The surface that the antibody covered on its target, a metal-sensitive transcriptional repressor from Thermosporothrix, consisted of arginine-rich helical segments and an adjoining, largely nonpolar loop.

The target sequence was: MKEQERYEYLRRQIRKECKRIRQLLRDGVTPEHARTIRRCNQRIAQCVLQLDQCIGRDRTDDILARIYIRLGLVNVNVRSLTPSVIAEIHE

The starting antibody Fv was: VH: QVQLVQSGAEVKKPGASVKVSCRASGYTFTDYGISWVRQAPGQGLEWMGWIVPYDDDTDYSQKLQGRVTMTTDTSTNTVYMELRTLQSDDTAVYYCARLDGFGEDPPAPYTMDVWGQGTTVTVSS VL: DVVMTQSPLSLPVTLGQPASISCRSSQSLLNLLGITLLNWFQQGPGQSPRRLIYKVSNRASGVPDRFSGSGSGTDFTLKISRVEAEDVGVYYCMQNYLQLFTFGGGTKVEIK

Structure prediction before any mutation:
Amino acid sequence: MKEQERYEYLRRQIRKECKRIRQLLRDGVTPEHARTIRRCNQRIAQCVLQLDQCIGRDRTDDILARIYIRLGLVNVNVRSLTPSVIAEIHE
Amino acid sequence: QVQLVQSGAEVKKPGASVKVSCRASGYTFTDYGISWVRQAPGQGLEWMGWIVPYDDDTDYSQKLQGRVTMTTDTSTNTVYMELRTLQSDDTAVYYCARLDGFGEDPPAPYTMDVWGQGTTVTVSS
Amino acid sequence: DVVMTQSPLSLPVTLGQPASISCRSSQSLLNLLGITLLNWFQQGPGQSPRRLIYKVSNRASGVPDRFSGSGSGTDFTLKISRVEAEDVGVYYCMQNYLQLFTFGGGTKVEIK
Repeated sequence: MKEQERYEYLRRQIRKECKRIRQLLRDGVTPEHARTIRRCNQRIAQCVLQLDQCIGRDRTDDILARIYIRLGLVNVNVRSLTPSVIAEIHE
Repeated sequence: QVQLVQSGAEVKKPGASVKVSCRASGYTFTDYGISWVRQAPGQGLEWMGWIVPYDDDTDYSQKLQGRVTMTTDTSTNTVYMELRTLQSDDTAVYYCARLDGFGEDPPAPYTMDVWGQGTTVTVSS
Repeated sequence: DVVMTQSPLSLPVTLGQPASISCRSSQSLLNLLGITLLNWFQQGPGQSPRRLIYKVSNRASGVPDRFSGSGSGTDFTLKISRVEAEDVGVYYCMQNYLQLFTFGGGTKVEIK
């Protein structure tokens, strides 16, 4: 019960941040948008660490991949999505 | 044979809601997404949103966000699209369409490979 | 938001002659994997739309090889090498960049 609620909360937060990133990419990238994307990725990383503790790394990777694929963001190893990778995409 | 069969025509007053059904057959319902597209008389196609029956994930167009809700019933292989607070410019033919490419690696572009027959919704005072 | 602009709006053609339809996007449709997410649909009179082309140039199953798609960046083209009577209808391009969709305004192909 408590772990299921934590799992759902973390999944929702990750998806929410990913949708924010998606919208910023569709609005056109500015330096301000790039900074906001970096902050979104930092919040995602925090949620991922907690999700790893909750359901394990393999299941977390599956959930991240599903979220990213469905939003069209990436089809790569989602744990390699770092601030430097995001900056390269926008440059 | 993959088929999408939609519910019948609807006539509504402004301010009402409409709920259109789309029943899928001939494939594994939870393996594919369903998109909704509408077409006003004499006009082009307008995308409304999609839903993934596997876990009820949805995305809606910005124009319709807040007025549209999509749901599924996996026991009947049916997707529902509800549009609230109807106005006269919501008069259109509403199509459901299957999204392929959901489970591919790398993901294929989600494209609408099978379409329903359309449901005419008329909003008139 | 991503805007799709088609031209021409109406395209009268002679049977057996080629046809060319243009589609332009307001921004690049190249995703983070280098895949360009541009699609073409056909809608015959009184009919539901059907898929023709995905990922710029890939024909959907059952689509004749007289249909071809090309383009890159923001400019895309659908070609019909020899128009047949069954090709009449309205053609739409559609972007699915980041899995949010926008259709072009449509191009009506008619036999003259």

All structures, and all gains, losses and ties in binding, were estimated by computation and not measured. Heavy- and light-chain residues carry the prefixes H: and L:, target residues carry none, and numbering runs sequentially along each chain. Each variant was built on the baseline, the best design up to that point.

The first variant combined H:T58L, H:Y110D, L:L33V and L:T102I. The backbone of H:T58 had hydrogen-bonded to R15 and L:L33 had rested on N75, while H:Y110 grazed I69 and R70, and L:T102 grazed R26. Together, the swaps hurt predicted binding. No reliable pose emerged to explain why, and the starting design was retained.

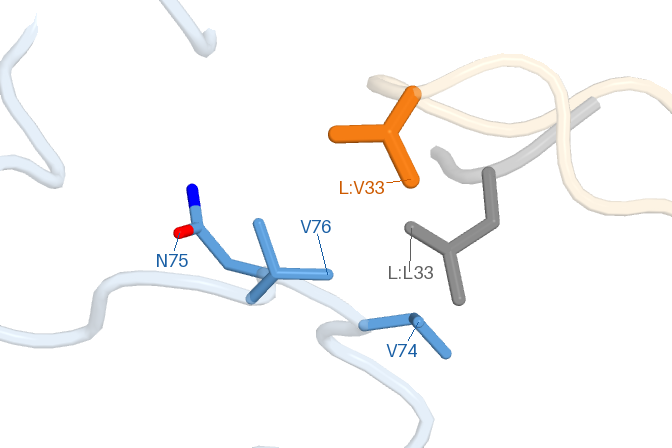
L:L33V is shown beside V74, N75 and V76, with the old side chain gray, the new one orange and target residues blue. Dashes in these pictures mark polar contacts in a single prediction; the text follows the consensus of the predictions, so the two can differ.

H:P107D replaced a CDR-H3 proline that lay against I69. The predicted outcome was a gain of affinity, and this became the baseline. The aspartate made no lasting contact, but H:P106 now met V74 and the L:L32 backbone bonded to N75. A freer loop, or added negative charge near a basic target, may have been responsible.

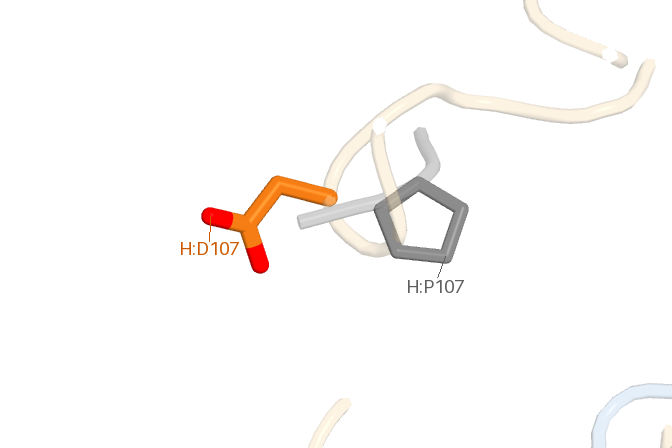
H:P107D is shown with the old binder laid onto the new pose and no target residue close enough to draw.

L:L100Y enlarged a CDR-L3 leucine that touched R22 and R26 and bonded to R26 through its backbone. Taken alone, the swap was expected to bind less tightly than the baseline. The tyrosine kept only the R26 packing. Although H:Q62 gained a bond to Q23, the H:D57 salt bridge to R11 and packing on L73 and V74 were lost, suggesting that the ring fitted at a cost elsewhere.

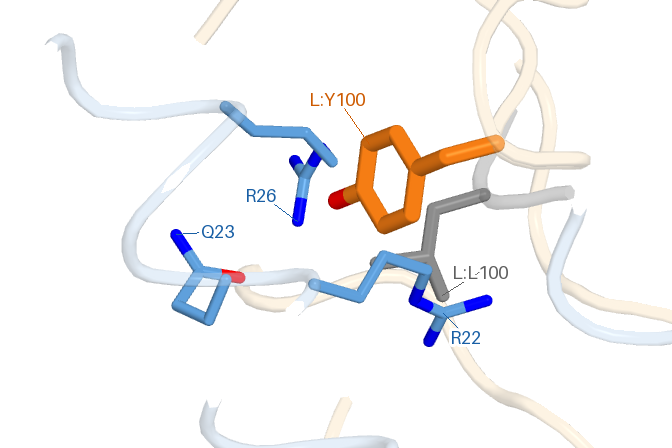
L:L100Y is shown with R22, Q23 and R26.

L:L33R, L:Y97W, L:Q99T and L:T102P came together. L:L33 had contacted V74 and N75, L:Q99 had lain along R70, L71 and G72, and R26 had been held by L:Y97 and brushed by L:T102. Next to the baseline, this variant was predicted to bind worse. L:T99 added bonds to R22 and the R70 backbone, but L:W97 lost the backbone bond to R26, L:R33 scarcely reached N75, and salt bridges to R11 and R26 disappeared. Those losses plausibly outweighed the gains.

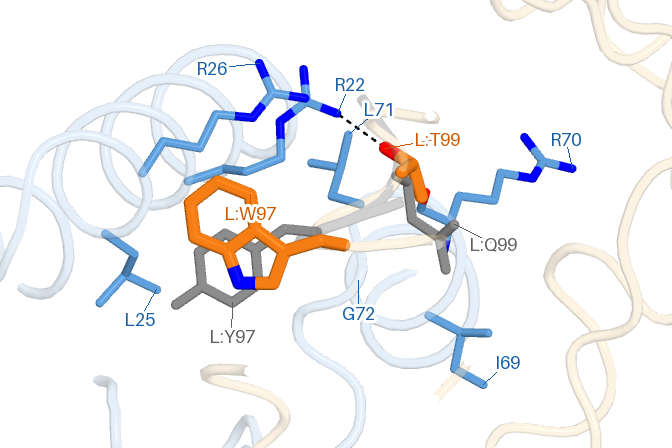
L:Q99T and L:Y97W are shown with target residues including R22, R26, R70 and L71.

Another variant joined the reversion H:D107P to L:L33N, L:Q95D and L:L100Y. H:D107 had lacked a stable partner, L:L33 had touched V74 and N75, L:Q95 had skimmed R26, and L:L100 had leaned on R22 and R26. The upshot was that computed binding improved, and all four swaps were carried forward.

L:D95 formed a salt bridge with R26, L:N33 hydrogen-bonded to N75, and H:P107 returned to I69, although the salt bridges to R11 were lost. This time L:Y100 covered R22, Q23 and R26 and kept its backbone bond. Pairing R26 with a carboxylate was an attractive explanation, but no swap could be credited separately. The tyrosine, unfavorable alone, may have depended on its neighbors.

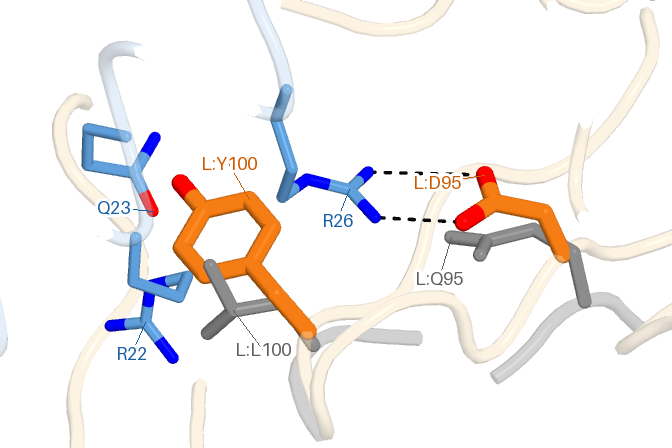
L:L100Y and L:Q95D are shown with R22, Q23 and R26.

H:D55Q neutralized a CDR-H2 aspartate paired with R70. The resulting antibody was modelled to be as tight a binder as the baseline, which stayed in place. The glutamine bonded to Y7 and R11, and H:D57 regained its bridge to R11, perhaps compensating for the lost charge pair.

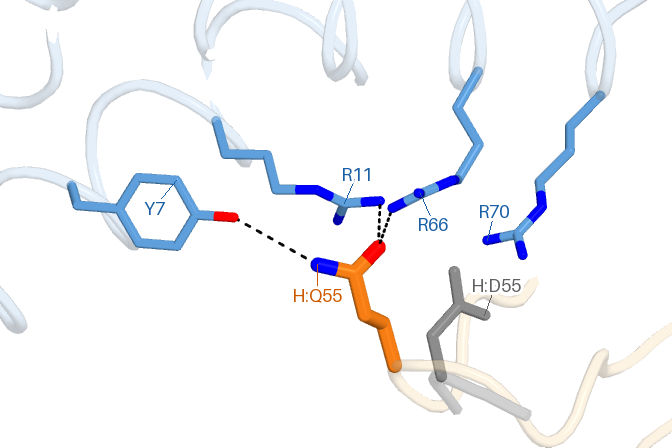
H:D55Q is shown with Y7, R11, R66 and R70, the old binder laid onto the new pose.

H:V52P, H:D59G, L:Y97N and L:Y100R altered both chains. H:V52 had packed against R70, H:D59 had bridged K19 and R22, and both tyrosines had held R26. This combination severely hurt predicted binding, and no dependable pose was found. Removing an acid and adding an arginine beside basic residues probably worked against it.

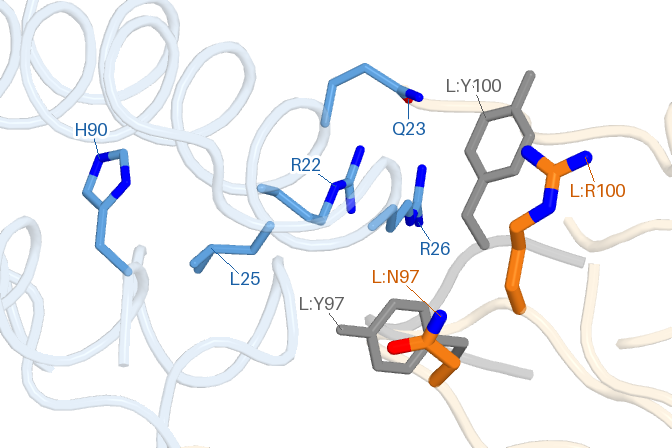
L:Y100R and L:Y97N are shown with target residues including R22, Q23 and R26.

H:D59Y, L:D95N, L:Q99F and L:T102A replaced, respectively, the acid facing K19 and R22, the acid facing R26, a glutamine against R70 and L71, and a threonine now bonded to R26. The prediction was a large loss of affinity. The complex could not be placed with confidence, though stripping two carboxylates from a basic site was a likely contributor.

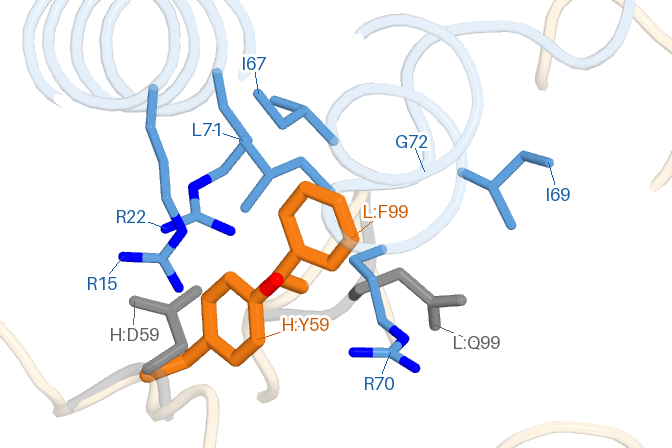
L:Q99F and H:D59Y are shown near R15, R22, R70 and L71, the variant laid onto the earlier design's pose.

H:Y110K exchanged a CDR-H3 tyrosine that lay on R70 and hydrogen-bonded to it. On its own, the swap was expected to bind about as tightly as the baseline, and it was not kept. The lysine found no steady partner and H:P107 left I69, so these contacts appeared dispensable.

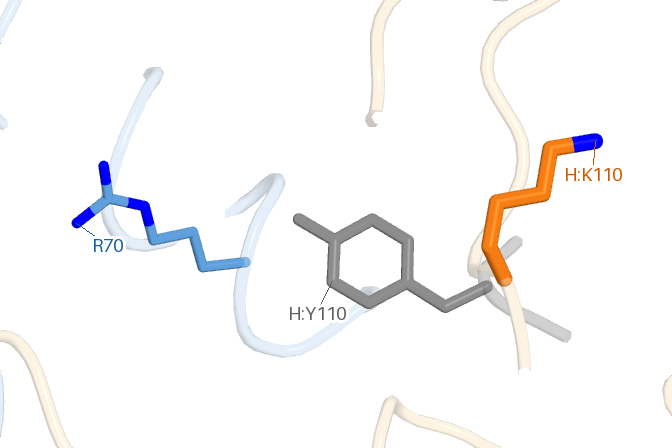
H:Y110K is shown with R70.

H:V52I and H:D59E lengthened the valine against R70 and the acid bridging K19 and R22. Compared with the baseline, the variant bound about equally well in the prediction and was not adopted. Both new residues preserved the old contacts, suggesting room for an extra carbon when the chemistry was conserved.

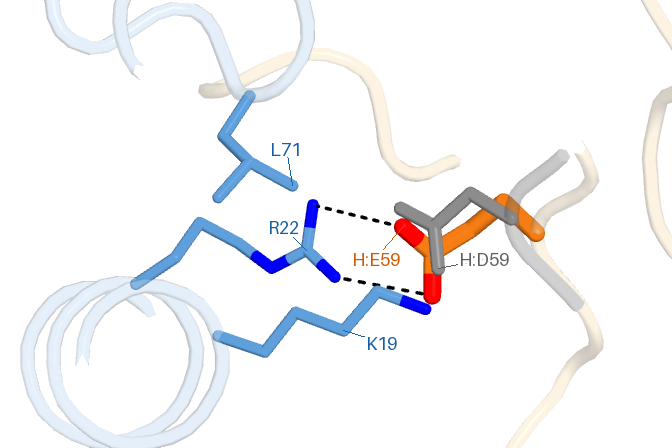
H:D59E is shown with K19, R22 and L71.

H:Y54F, H:P107G, L:L98G and L:T102D followed. H:Y54 had grazed R66, H:P107 had touched I69, L:L98 had nestled among R22, L25 and L73, and L:T102 had bonded to R26. Here, computed binding deteriorated sharply. L:D102 gained a salt bridge to R26, but both glycines gave up their predecessors' packing. Vacating the nonpolar patch at L25 and L73, and loosening two loops, may have cost more than the bridge returned.

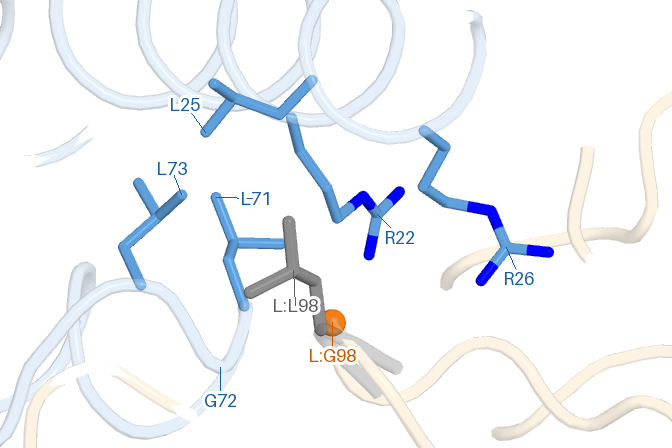
L:L98G is shown with target residues including R22, L25 and L73.

H:D57W, H:T58W, H:D59Y and L:T102Y introduced aromatic rings. H:D57 had paired with R15 and R70, the H:T58 backbone with R15, H:D59 with K19 and R22, and L:T102 with R26. The result was modelled to be roughly as tight a binder as the baseline, which was retained. The pose was different, however, with all three heavy-chain rings against R26. Aromatic packing may have replaced the salt bridges in this other arrangement.

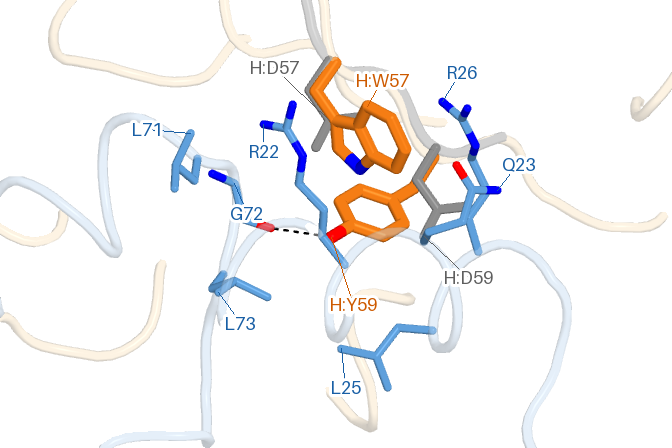
H:D59Y and H:D57W are shown near R22, Q23, R26 and G72, the old binder laid onto the new pose.

H:D55E, H:D59N, L:L32Q and L:Y97W changed the acid at R70, the acid at K19 and R22, a leucine skimming V74 and I89, and a tyrosine on R26. The set greatly hurt predicted binding and gave no trustworthy pose. The missing charge at H:D59 was one possible cause, inseparable from the others.

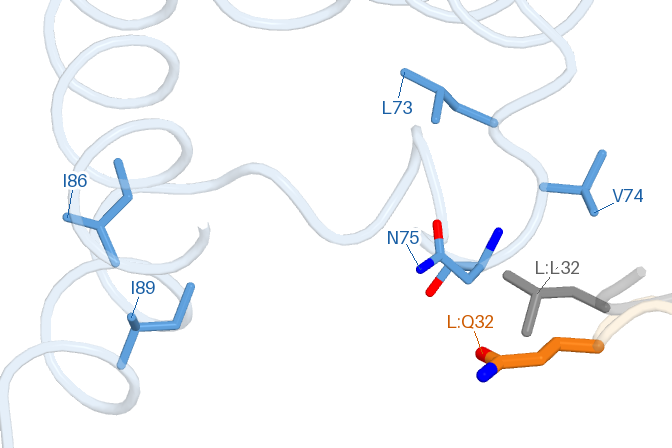
L:L32Q is shown with target residues including L73, V74 and I89.

H:V52I, H:P107G, L:L98T and L:F101Y were then combined. The valine had met R70, the proline I69, and the leucine R22, L25 and L73, while the phenylalanine hardly reached R26. A large loss of affinity was predicted. The pose shifted, L:T98 kept only its backbone bond to R22, H:W50 left R70, and H:D59 lost its bridge to R22. Again, a smaller residue in place of L:L98, the CDR-H3 glycine, or both may have unsettled the interface.

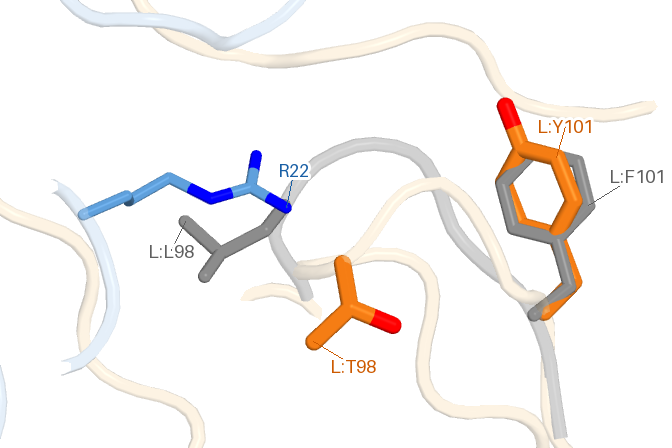
L:L98T and L:F101Y are shown with R22, the old binder laid onto the new pose.

H:V52A, H:D57L, L:N33F and L:F101W affected, in turn, packing on R70, salt bridges to R15 and R70, a hydrogen bond to N75 and a glancing contact with R26. Taken together, they were expected to bind far less tightly than the baseline. Without a reliable pose, the loss of polar partners remained a tentative explanation.

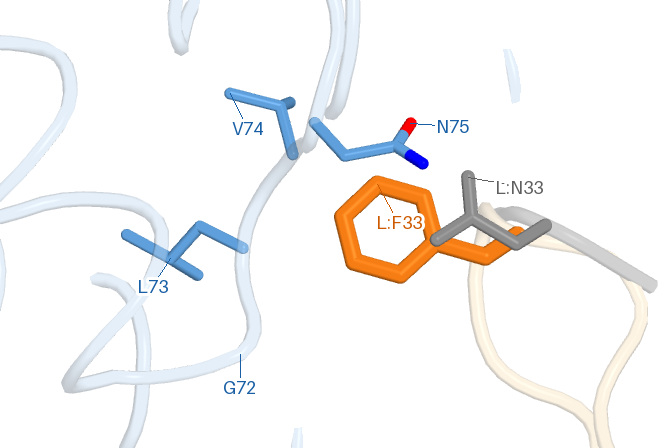
L:N33F is shown with G72, L73, V74 and N75, the variant laid onto the earlier design's pose.

L:L98M changed only the leucine set among R22, L25 and L73. Beside the baseline, this variant was computed to bind worse. Methionine reached the same residues and G72, but the backbone bond to R22 vanished and L:Y100 left Q23. The branched shape of leucine therefore seemed to matter beyond its hydrophobicity.

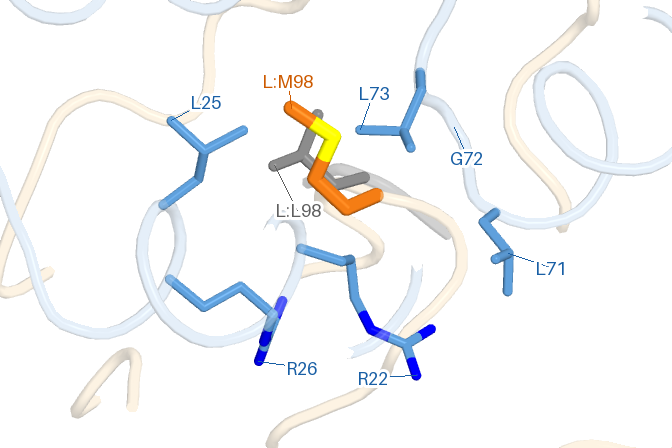
L:L98M is shown with target residues including R22, L25, G72 and L73.

H:V52I and L:Q99N replaced the valine against R70 and the glutamine against R70 and L71. Predicted binding improved, and both swaps were kept. H:I52 still met R70, while L:N99 bonded to the backbone of I69 and R70 and lay along R70, L71 and G72. The shorter amide may have suited the exposed backbone, particularly as H:V52I had brought no gain alongside H:D59E, but neither swap was tested alone.

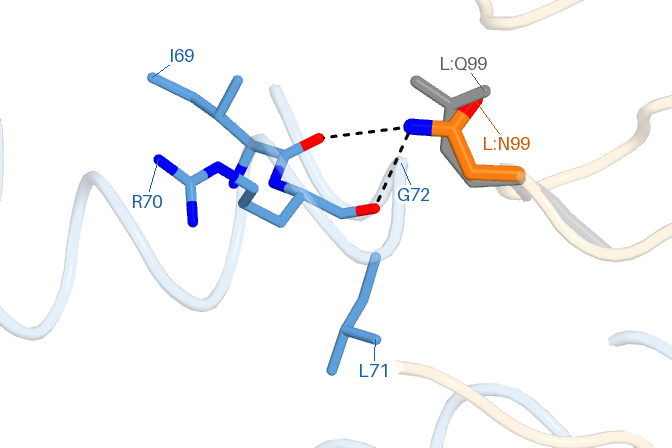
L:Q99N is shown with I69, R70, L71 and G72.

This variant was the best overall, with a confidently modelled interface and far better predicted binding than the start. It differed from the start by H:V52I, L:L33N, L:Q95D, L:Q99N and L:L100Y.

Its sequence was: VH: QVQLVQSGAEVKKPGASVKVSCRASGYTFTDYGISWVRQAPGQGLEWMGWIIPYDDDTDYSQKLQGRVTMTTDTSTNTVYMELRTLQSDDTAVYYCARLDGFGEDPPAPYTMDVWGQGTTVTVSS VL: DVVMTQSPLSLPVTLGQPASISCRSSQSLLNLNGITLLNWFQQGPGQSPRRLIYKVSNRASGVPDRFSGSGSGTDFTLKISRVEAEDVGVYYCMDNYLNYFTFGGGTKVEIK

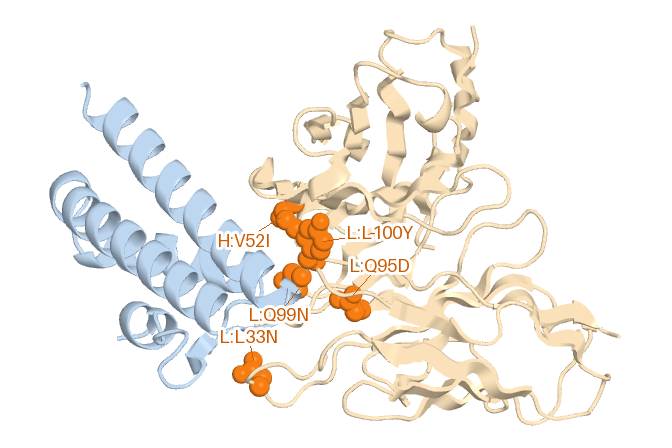
The final complex is shown with the target pale blue, the binder pale orange and side chains that differ from the start as orange spheres.

The predictions favored a binder that met this target's basic residues with both acids and packing. H:D55, H:D57 and H:D59 paired with R15, K19, R22 and R70, while H:W50, H:I52 and H:F102 lay against R70. Around R26, the preferred arrangement combined the carboxylate of L:D95 with the rings of L:Y97 and L:Y100, the latter favored only in combination. Leucine suited L:L98, against L25 and L73, and small amides at L:N99 and L:N33 supplied hydrogen bonds to the target backbone and N75. There was latitude at H:D55 and H:Y110, and glutamate could stand in for H:D59. The predictions argued against replacing L:L98 and, on the evidence of combined swaps only, against glycine at H:P107 or removing the charge of H:D57 or H:D59, which was tolerated only when aromatic replacements took up a different pose.